Editing a nanobody against an archaeal L7Ae-family protein

The target is a ribosomal L7Ae/L30e/S12e/Gadd45 family protein from Archaea.

Target sequence: MAKAQDKTVKDIKALLEKKKILIGTKTTLKALRAGKLAKAFLAINCSEATKEDLRHYTTGSSVEVVQTHLNSEELGVVCKKSFTVSLLGVLK

Starting nanobody and first baseline, numbered sequentially: QVQLVESGGGLVQSGDSLRLSCTASGRISSFDTMGWYRQAPGKRRELVADISSGGSTNYADSVKGRFTISRDNTKDTVYLQMNSLKPEDTAVYYCNANRKEPFSTYWGKGTQVTVSS

Predicted structure:
């Protein structure tokens, strides 16, 4: 279960309130390819295929990538979604 | 979160040398790879040099023999010594750090290097 006091969780919640977060792998990767992301957060159980895509697309840009300690179910809860979330994007 | 801060860029003449520094806000020994990329106007960002935690180095063909990457774990700093600079080396130089577990990548904001003929 996600802890509300975790700095990563607090950062994500603040960004959600500012409407600066894209939720989901497809949406995040699309924005990354378009050059619209500043940062990405990954669930700890994010697939290797997604990590490889991130490595590929971030080499050409200054987008930071941080894998969280949260699994995709926990990350979904933090985002207040009824589905699992493996990848979040932070808009510039 | 780790911050990477580059310094040492500037305007120099062809044939000159510059030394770039990248200082991390955390322990660089925790990264699997650190290095330098550069981006000239209208071009894709390209690898210049990287160095592994074990000390192995890798260089772009265009800089071999002229550039040397090194690291100082006690100062949490990675250096790029750039000798025999050419106008084609003109670019913004970015520091990069990568960790496999937990998966993470960090970038500096870049430092401008301009080499006039």
């Amino acid at each position: 279960m996600a802890k509300a006091q975790d700095k990563t969780v607090k950062d994500i919640k603040a960004l959600l309130e500012k409407k600066k977060i894209l939720i989901g792998t497809k949406t995040t990767l699309k924005a990354l390819r378009a050059g619209k992301l500043a940062k990405a957060f990954l669930a700890i159980n994010c697939s290797e295929a997604t990590k490889e895509d991130l490595r590929h697309y971030t080499t050409g840009s200054s987008v930071e990538v941080v894998q969280t300690h949260l699994n995709s179910e926990e990350l979904g809860v933090v985002c207040k979604k009824s589905f699992t979330v493996s990848l979040l994007g932070v808009l510039k | 979160q780790v911050q990477l801060v580059e310094s040492g860029g500037g305007l120099v003449q062809s044939g000159d040398s510059l030394r770039l520094s990248c200082t991390a806000s955390g322990r660089i020994s925790s990264f699997d790879t650190m290095g330098w990329y550069r981006q000239a106007p209208g071009k894709r960002r390209e690898l210049v040099a990287d160095i592994s935690s074990g000390g192995s180095t890798n260089y772009a063909d265009s800089v071999k023999g002229r550039f040397t990457i090194s690291r100082d774990n006690t100062k949490d700093t990675v250096y790029l010594q750039m000798n025999s600079l050419k106008p084609e080396d003109t670019a913004v130089y970015y520091c990069n750090a990568n960790r496999k577990e937990p998966f993470s990548t960090y970038w500096g904001k870049g430092t401008q290097v301009t080499v006039s003929s």

All structures and changes in binding here are predictions, not measurements.

1. In the binder's CDR3 loop, Phe103 rests against target Leu42, Lys51, Arg55, Val65 and Gln67, while Pro102 grazes Gln67 and Ser104 grazes Val65 and Val66. How would a mutant with proline 102 to isoleucine, phenylalanine 103 to leucine and serine 104 to alanine fare? Result: Likely worse than the baseline. No reliable pose emerges, and the loss cannot be assigned to any one edit.

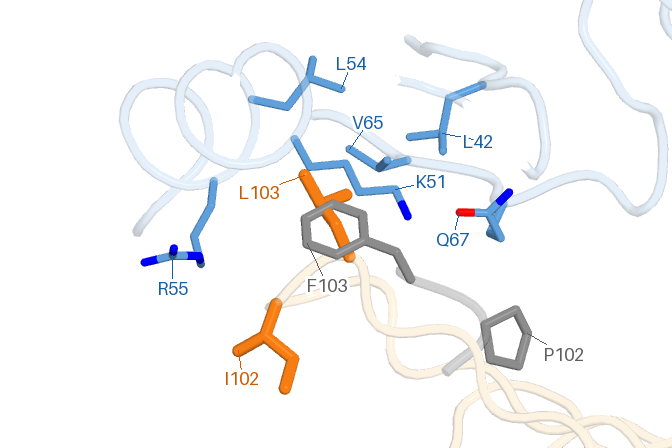
Leu103 and Ile102 near target Leu42, Lys51 and Gln67, with old side chains gray, new ones orange and target residues blue. Here and below, any dashes link polar atoms that lie close in one sampled model; some don't hold up in repeat predictions, and the text doesn't count them.

2. Binder Phe103 also hydrogen-bonds through its backbone to target Gln67. Is phenylalanine 103 to tyrosine likely to harm binding? Result: Yes, it is likely harmful. The pose is uncertain, but the added hydroxyl may fit poorly near target Leu42 and Val65.

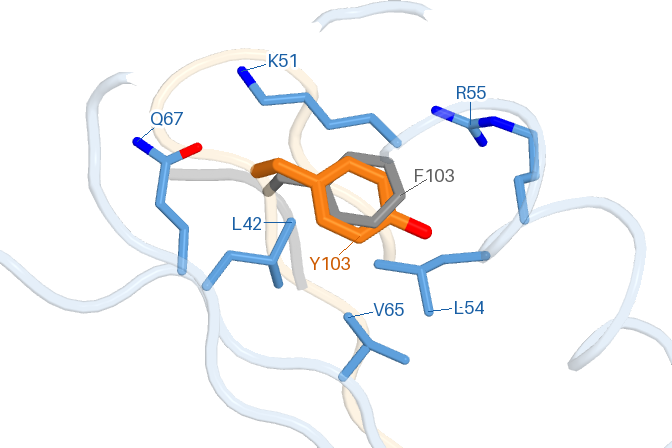
Phenylalanine 103 to tyrosine, with target Leu42, Lys51 and Val65.

3. Binder Thr105 shares a backbone hydrogen bond with target Val65, while Pro102 and Phe103 meet Gln67. Would skipping proline 102 to asparagine, phenylalanine 103 to glutamine and threonine 105 to leucine mean missing a better binder? Result: No, predicted binding declines. There is no dependable pose. Losing hydrophobic packing at 103 is one possible cause among the three edits.

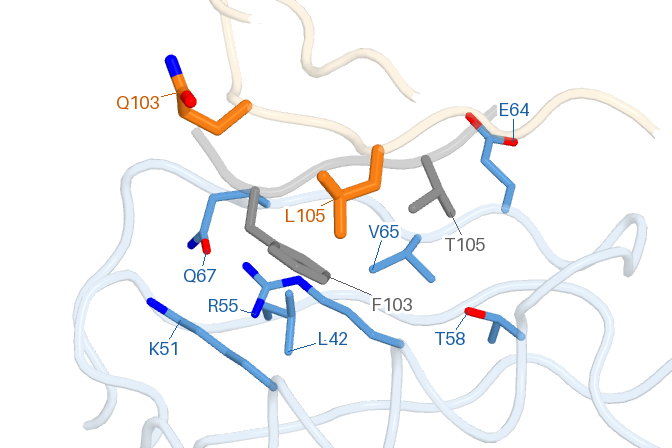
Gln103 and Leu105 with target Leu42, Arg55 and Val65.

4. Binder Thr105 holds target Val65 only through the backbone. Is threonine 105 to isoleucine likely to make the binder stickier? Result: Yes, likely much stickier, and this becomes the baseline. Ile105 keeps the hydrogen bond and adds packing against target Arg55 and Val65. It retains threonine's strand-friendly branching at the beta carbon, and probably fills a nonpolar space between the target's helix and strand.

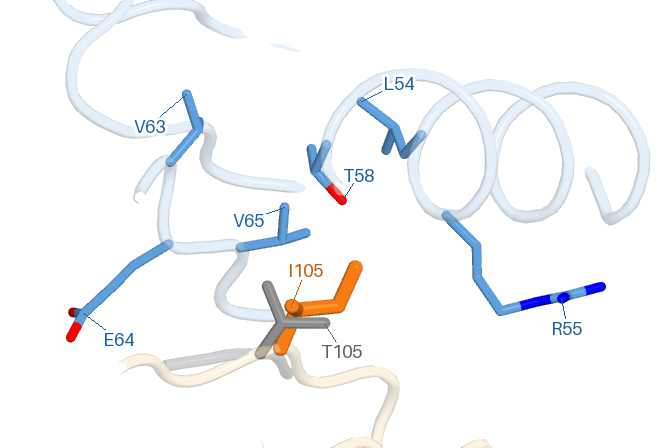
Threonine 105 to isoleucine, with target Leu54, Arg55 and Val65.

5. Binder Ser104 only brushes target Val65. Does serine 104 to leucine hurt binding? Result: Yes, predicted binding falls sharply. Leu104 lies against target Val66, and binder Glu101 gains a salt bridge to target Lys51. These apparently favorable contacts do not explain the loss.

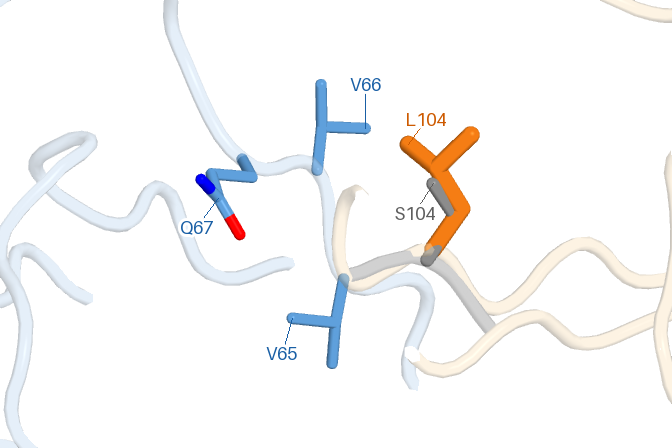
Serine 104 to leucine, with target Val65, Val66 and Gln67.

6. In this baseline, binder Phe103 nestles among target Leu42, Lys51, Leu54, Arg55, Val65 and Gln67. What would you expect from phenylalanine 103 to lysine? Result: Expect far weaker binding. No pose is trustworthy, but a positive charge probably suits neither the hydrophobic residues nor the neighboring lysine and arginine.

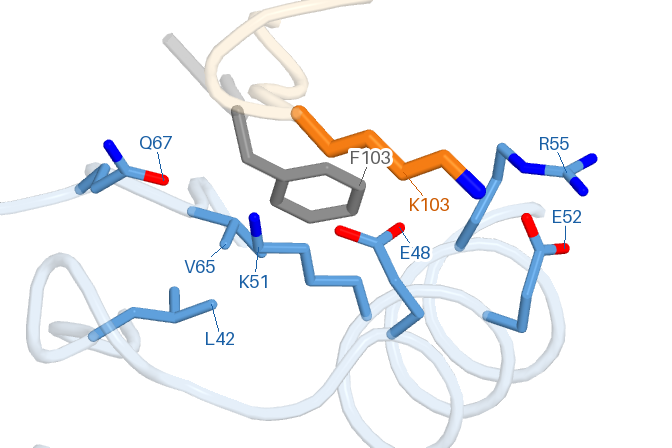
Phenylalanine 103 to lysine, overlaid on the baseline pose near target Leu42, Lys51 and Arg55.

7. Binder Phe103 touches both the nonpolar Leu42 and the positive Lys51 of the target. How would phenylalanine 103 to glutamate fare? Result: Likely far worse than the baseline, with no settled pose. Since both charges lose, the site probably wants a nonpolar group that can lie along the carbon chains of its charged residues.

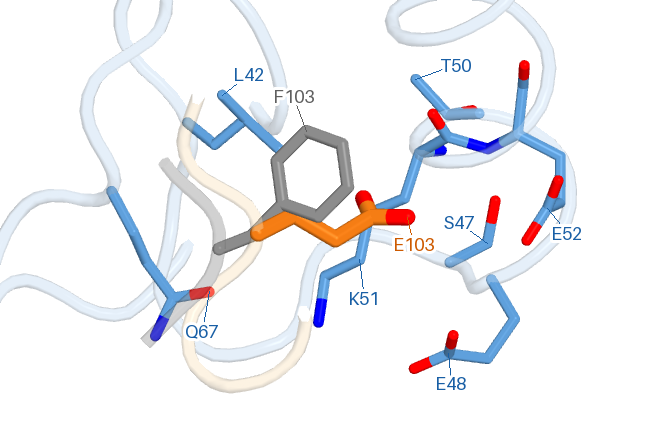
Phenylalanine 103 to glutamate, overlaid on the baseline pose near target Leu42, Glu48 and Lys51.

8. Binder Asn98 and Ser104 skim target Arg55 and Val65 respectively, and Tyr106 leans on target Val66. Is combining asparagine 98 to tyrosine, serine 104 to leucine and tyrosine 106 to tryptophan likely to be harmful? Result: No, it is likely beneficial, and all three enter the baseline. Tyr98 lies against target Arg55, Trp106 covers Glu64 and Val66, and Leu104 scarcely reaches Val65. Binder Glu101 pairs with target Lys51. Aromatic rings often sit well against arginine, but this mutant cannot apportion the credit.

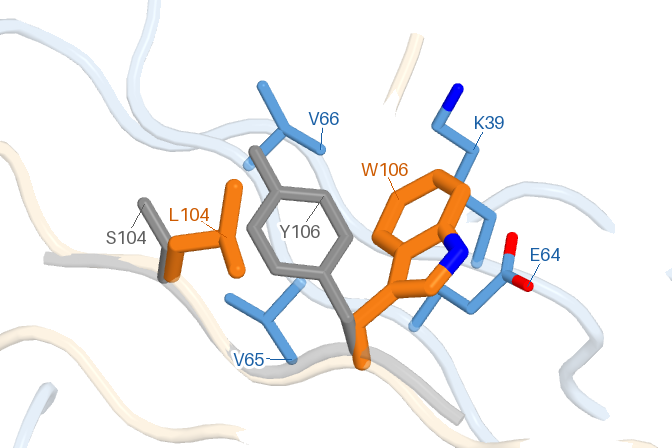
Trp106 and Leu104 with target Glu64, Val65 and Val66.

9. Binder Trp106 covers target Glu64 and Val66. Would skipping tryptophan 106 to asparagine mean missing a better binder? Result: Yes, it is predicted to bind better and becomes the baseline. Asn106 keeps only the Glu64 contact. Binder Pro102 settles against target Gln67, and the Glu101 salt bridge disappears. A small polar residue may suit this charged edge better than a large ring.

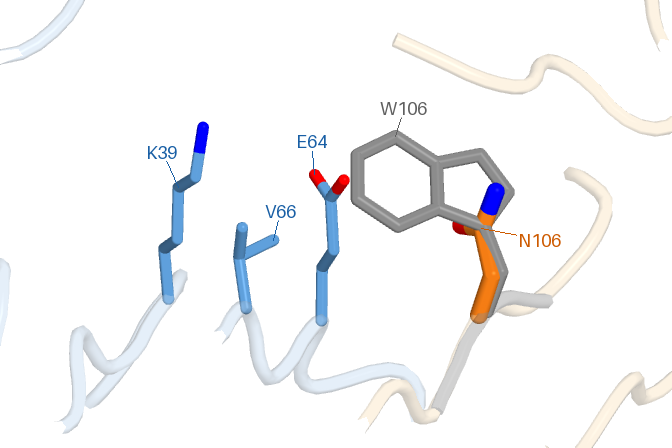
Tryptophan 106 to asparagine, with target Lys39, Glu64 and Val66.

10. Binder Tyr98 contacts target Arg55, Phe103 contacts Leu42, Lys51, Val65 and Gln67, and Ile105 contacts Arg55 and Val65. Are tyrosine 98 to leucine, phenylalanine 103 to glycine and isoleucine 105 to valine together likely to make the binder stickier? Result: No, likely much less sticky, with no credible pose. All three side chains shrink, which probably removes too much packing.

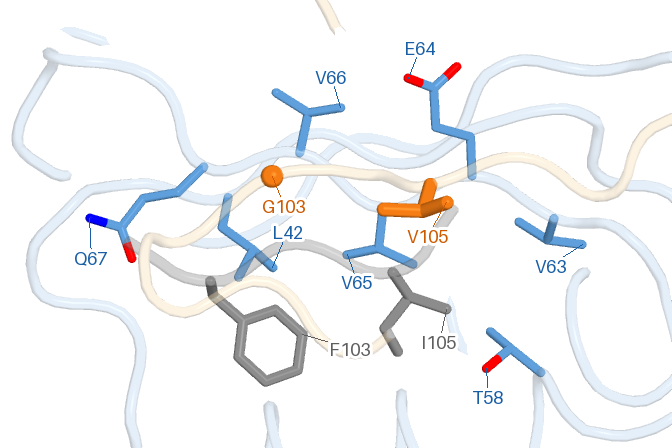
Gly103 and Val105 overlaid on the baseline pose near target Leu42, Val65 and Gln67.

11. Binder Ile105 sits against target Arg55 and Val65. Does isoleucine 105 to phenylalanine hurt binding? Result: Yes, it is predicted to hurt badly. The pose is unresolved, though a rigid ring may be the wrong shape for this space.

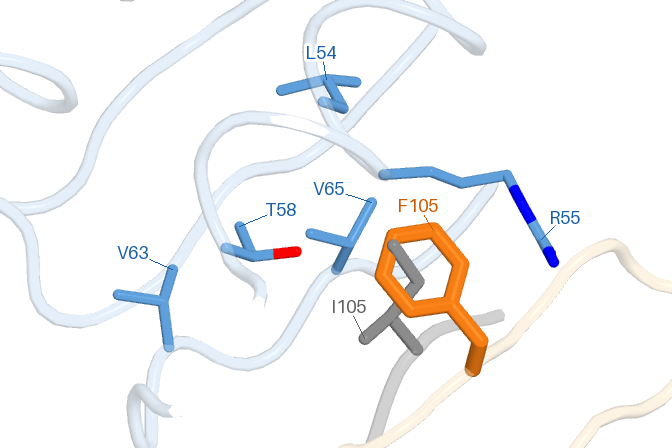
Isoleucine 105 to phenylalanine, with target Leu54, Arg55 and Val65.

12. Binder Ile105 both packs against target Val65 and bonds to its backbone. What would you expect from isoleucine 105 to leucine? Result: Expect much weaker binding. Leu105 keeps all of isoleucine's contacts and adds target Thr58, so the contacts alone offer no explanation. The position of the side-chain branch may matter as well as hydrophobicity.

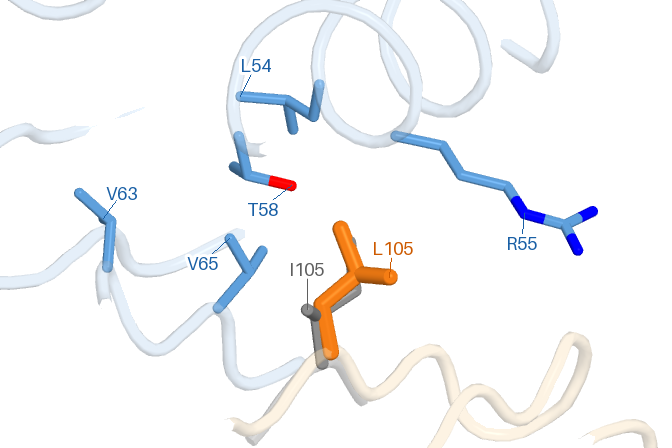
Isoleucine 105 to leucine, with target Arg55, Thr58 and Val65.

13. Binder Tyr98 rests on target Arg55. How would reverting tyrosine 98 to asparagine fare? Result: Likely far worse than the baseline. Asn98 hydrogen-bonds to Arg55, and binder Phe103 now touches it too. Binder Glu101 pairs with target Lys51 but approaches the like-charged Glu48. This single edit shows that tyrosine matters here, probably because a hydrogen bond cannot replace its ring packing.

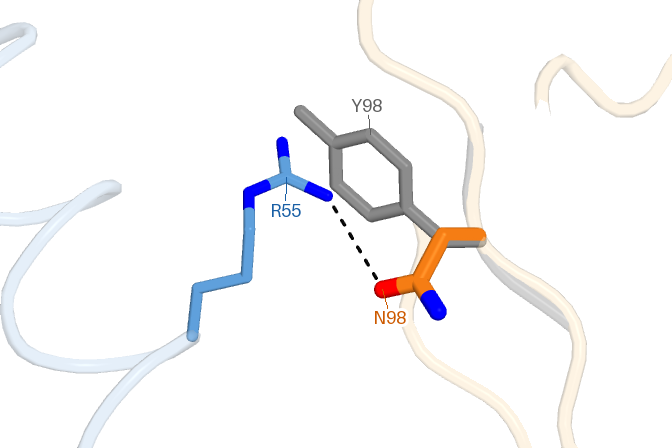
Tyrosine 98 to asparagine, with target Arg55.

14. Binder Ile105 spans target Arg55 and Val65. Is reverting isoleucine 105 to threonine likely to be harmful? Result: Yes, likely very harmful, and the pose becomes uncertain. Threonine shares the beta branch but is smaller and polar, suggesting that branching alone is not enough.

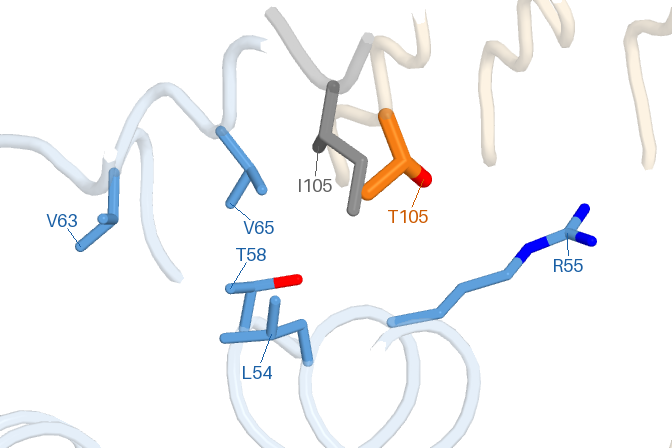
Isoleucine 105 to threonine, with target Leu54, Arg55 and Val65.

15. Binder Tyr98 and Pro102 lie against target Arg55 and Gln67 respectively. Would skipping tyrosine 98 to alanine with proline 102 to arginine mean missing a better binder? Result: No, predicted binding drops steeply, leaving no reliable pose. Losing either the aromatic ring or proline's restraint on the loop could be responsible.

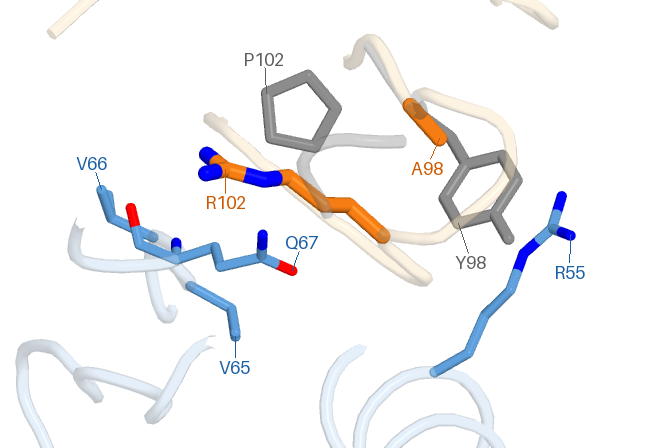
Arg102 and Ala98 overlaid on the baseline pose near target Arg55 and Gln67.

16. The ring of binder Tyr98 meets target Arg55. Is tyrosine 98 to tryptophan likely to make the binder stickier? Result: No, likely less sticky. Trp98 still lies against Arg55, and the loss is milder than with asparagine. An aromatic ring seems useful, with tyrosine perhaps the better fit.

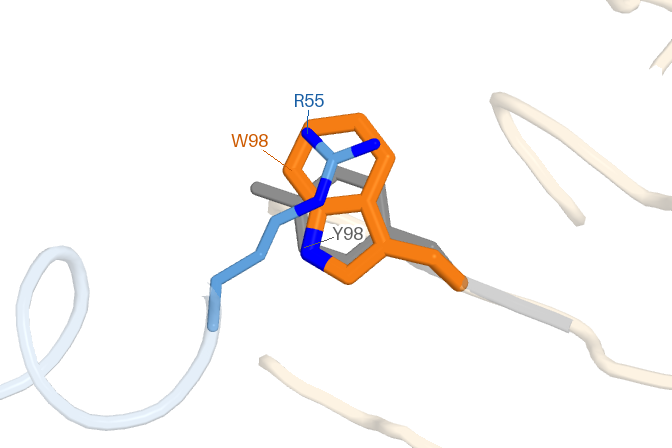
Tyrosine 98 to tryptophan, with target Arg55.

17. Binder Tyr98 touches the positively charged target Arg55. Does tyrosine 98 to glutamate hurt binding? Result: Yes, predicted binding is far weaker. Glu98 forms a salt bridge with Arg55 and packs against it, but the pose shifts. Binder Arg45 loses its hydrogen bond to target Ser62 and reaches Arg55 and His56, while binder Phe103 loses its backbone pairing with target Gln67. The charge pair apparently cannot make up for the lost ring and altered fit.

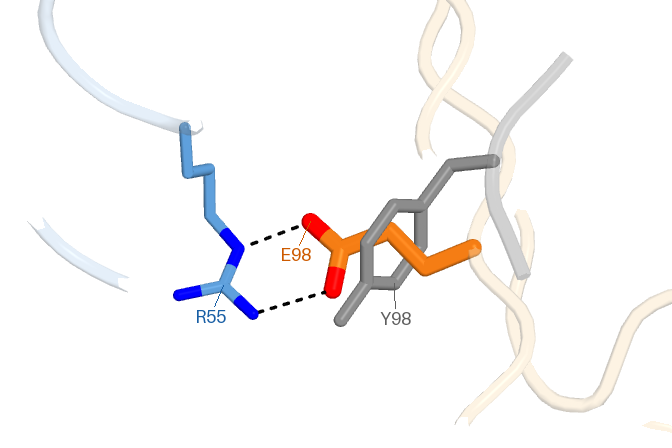
Tyrosine 98 to glutamate, with target Arg55.

18. Binder Phe103 contacts target Leu42, Lys51, Val65 and Gln67, and Leu104 now rests on Val66. What would you expect from phenylalanine 103 to leucine with leucine 104 to tyrosine? Result: Expect stronger binding, and both edits join the baseline. Leu103 preserves phenylalanine's contacts, while Tyr104 lies across target Glu64 and Val66 and hydrogen-bonds to Glu64. Binder Gln1 reaches target Val66 and binder Tyr98 gains a hydrogen bond to target Arg55, although binder Glu101 nears target Glu48. Tyrosine's ring and hydroxyl plausibly suit this mixed surface, but neither edit is tested alone.

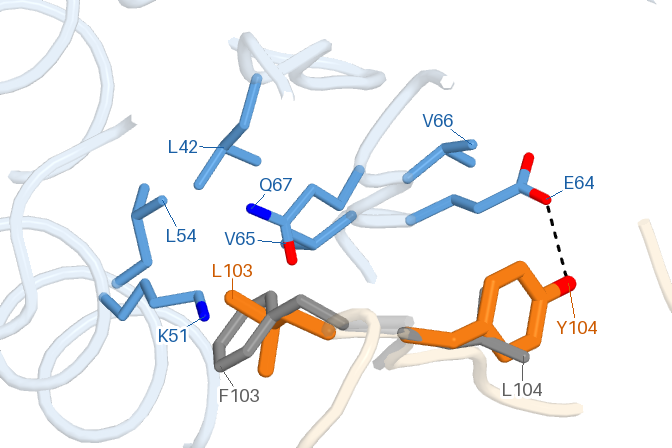
Leu103 and Tyr104 with target Leu42, Glu64, Val65 and Val66.

19. Binder Ile105 still sits against target Arg55 and Val65. How would isoleucine 105 to lysine fare? Result: Likely far worse than the baseline. Lys105 keeps the Val65 contacts and hydrogen-bonds to target Thr58. Binder Lys100 engages target Arg55, but binder Tyr98 loses it, and binder Tyr37 leaves target Thr59. A long, charged side chain probably disrupts the packing that isoleucine supports.

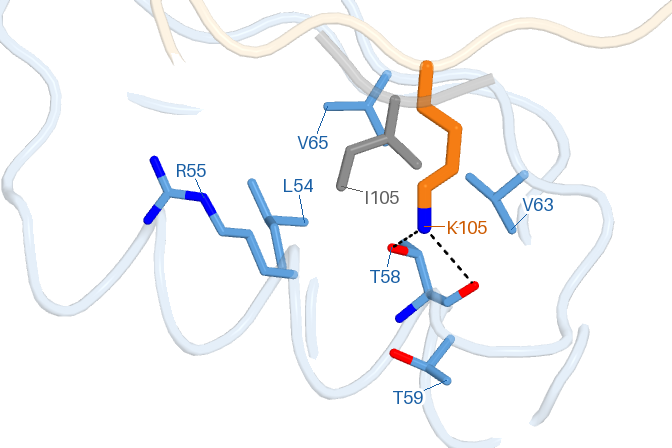
Isoleucine 105 to lysine, with target Arg55, Thr58 and Val65.

The best design is mutant 18, predicted to bind far better than the start. It carries Tyr98, Leu103, Tyr104, Ile105 and Asn106.

Final sequence: QVQLVESGGGLVQSGDSLRLSCTASGRISSFDTMGWYRQAPGKRRELVADISSGGSTNYADSVKGRFTISRDNTKDTVYLQMNSLKPEDTAVYYCNAYRKEPLYINWGKGTQVTVSS

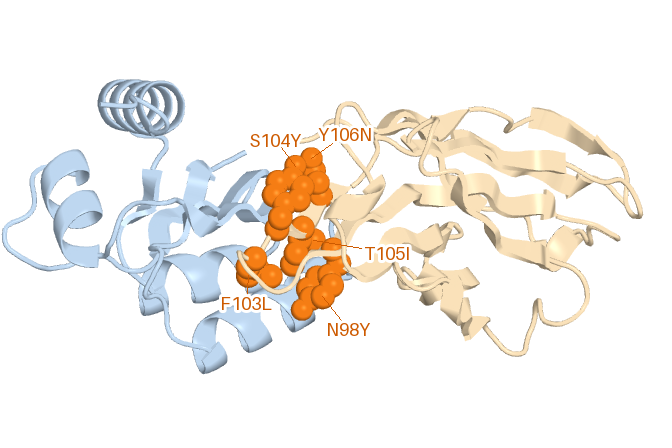
The final complex, with the target pale blue, the binder pale orange and side chains that differ from the start as orange spheres.

The predictions favor a CDR3 that runs along the target's strand, with backbone hydrogen bonds from binder 103 to target Gln67 and from binder 105 to target Val65. The unedited framework residues Tyr37, Arg45 and Trp107 hold the target's Thr59, Ser61 and Ser62 alongside.

The clearest modelled preferences are isoleucine at binder 105, against target Arg55 and Val65, and tyrosine at binder 98, against target Arg55. Binder 103 favors a hydrophobic side chain facing target Leu42 and Val65: phenylalanine, or leucine when accompanied by Tyr104. Beside target Glu64, the best design uses tyrosine at 104, and asparagine is favored over tryptophan at 106.

The predictions argue against charge at 103 or 105, glutamate at 98, tyrosine at 103, and even close substitutes for Ile105. An added salt bridge or hydrogen bond is a poor guide on its own, since several mutants gain one and are still predicted to bind far more weakly.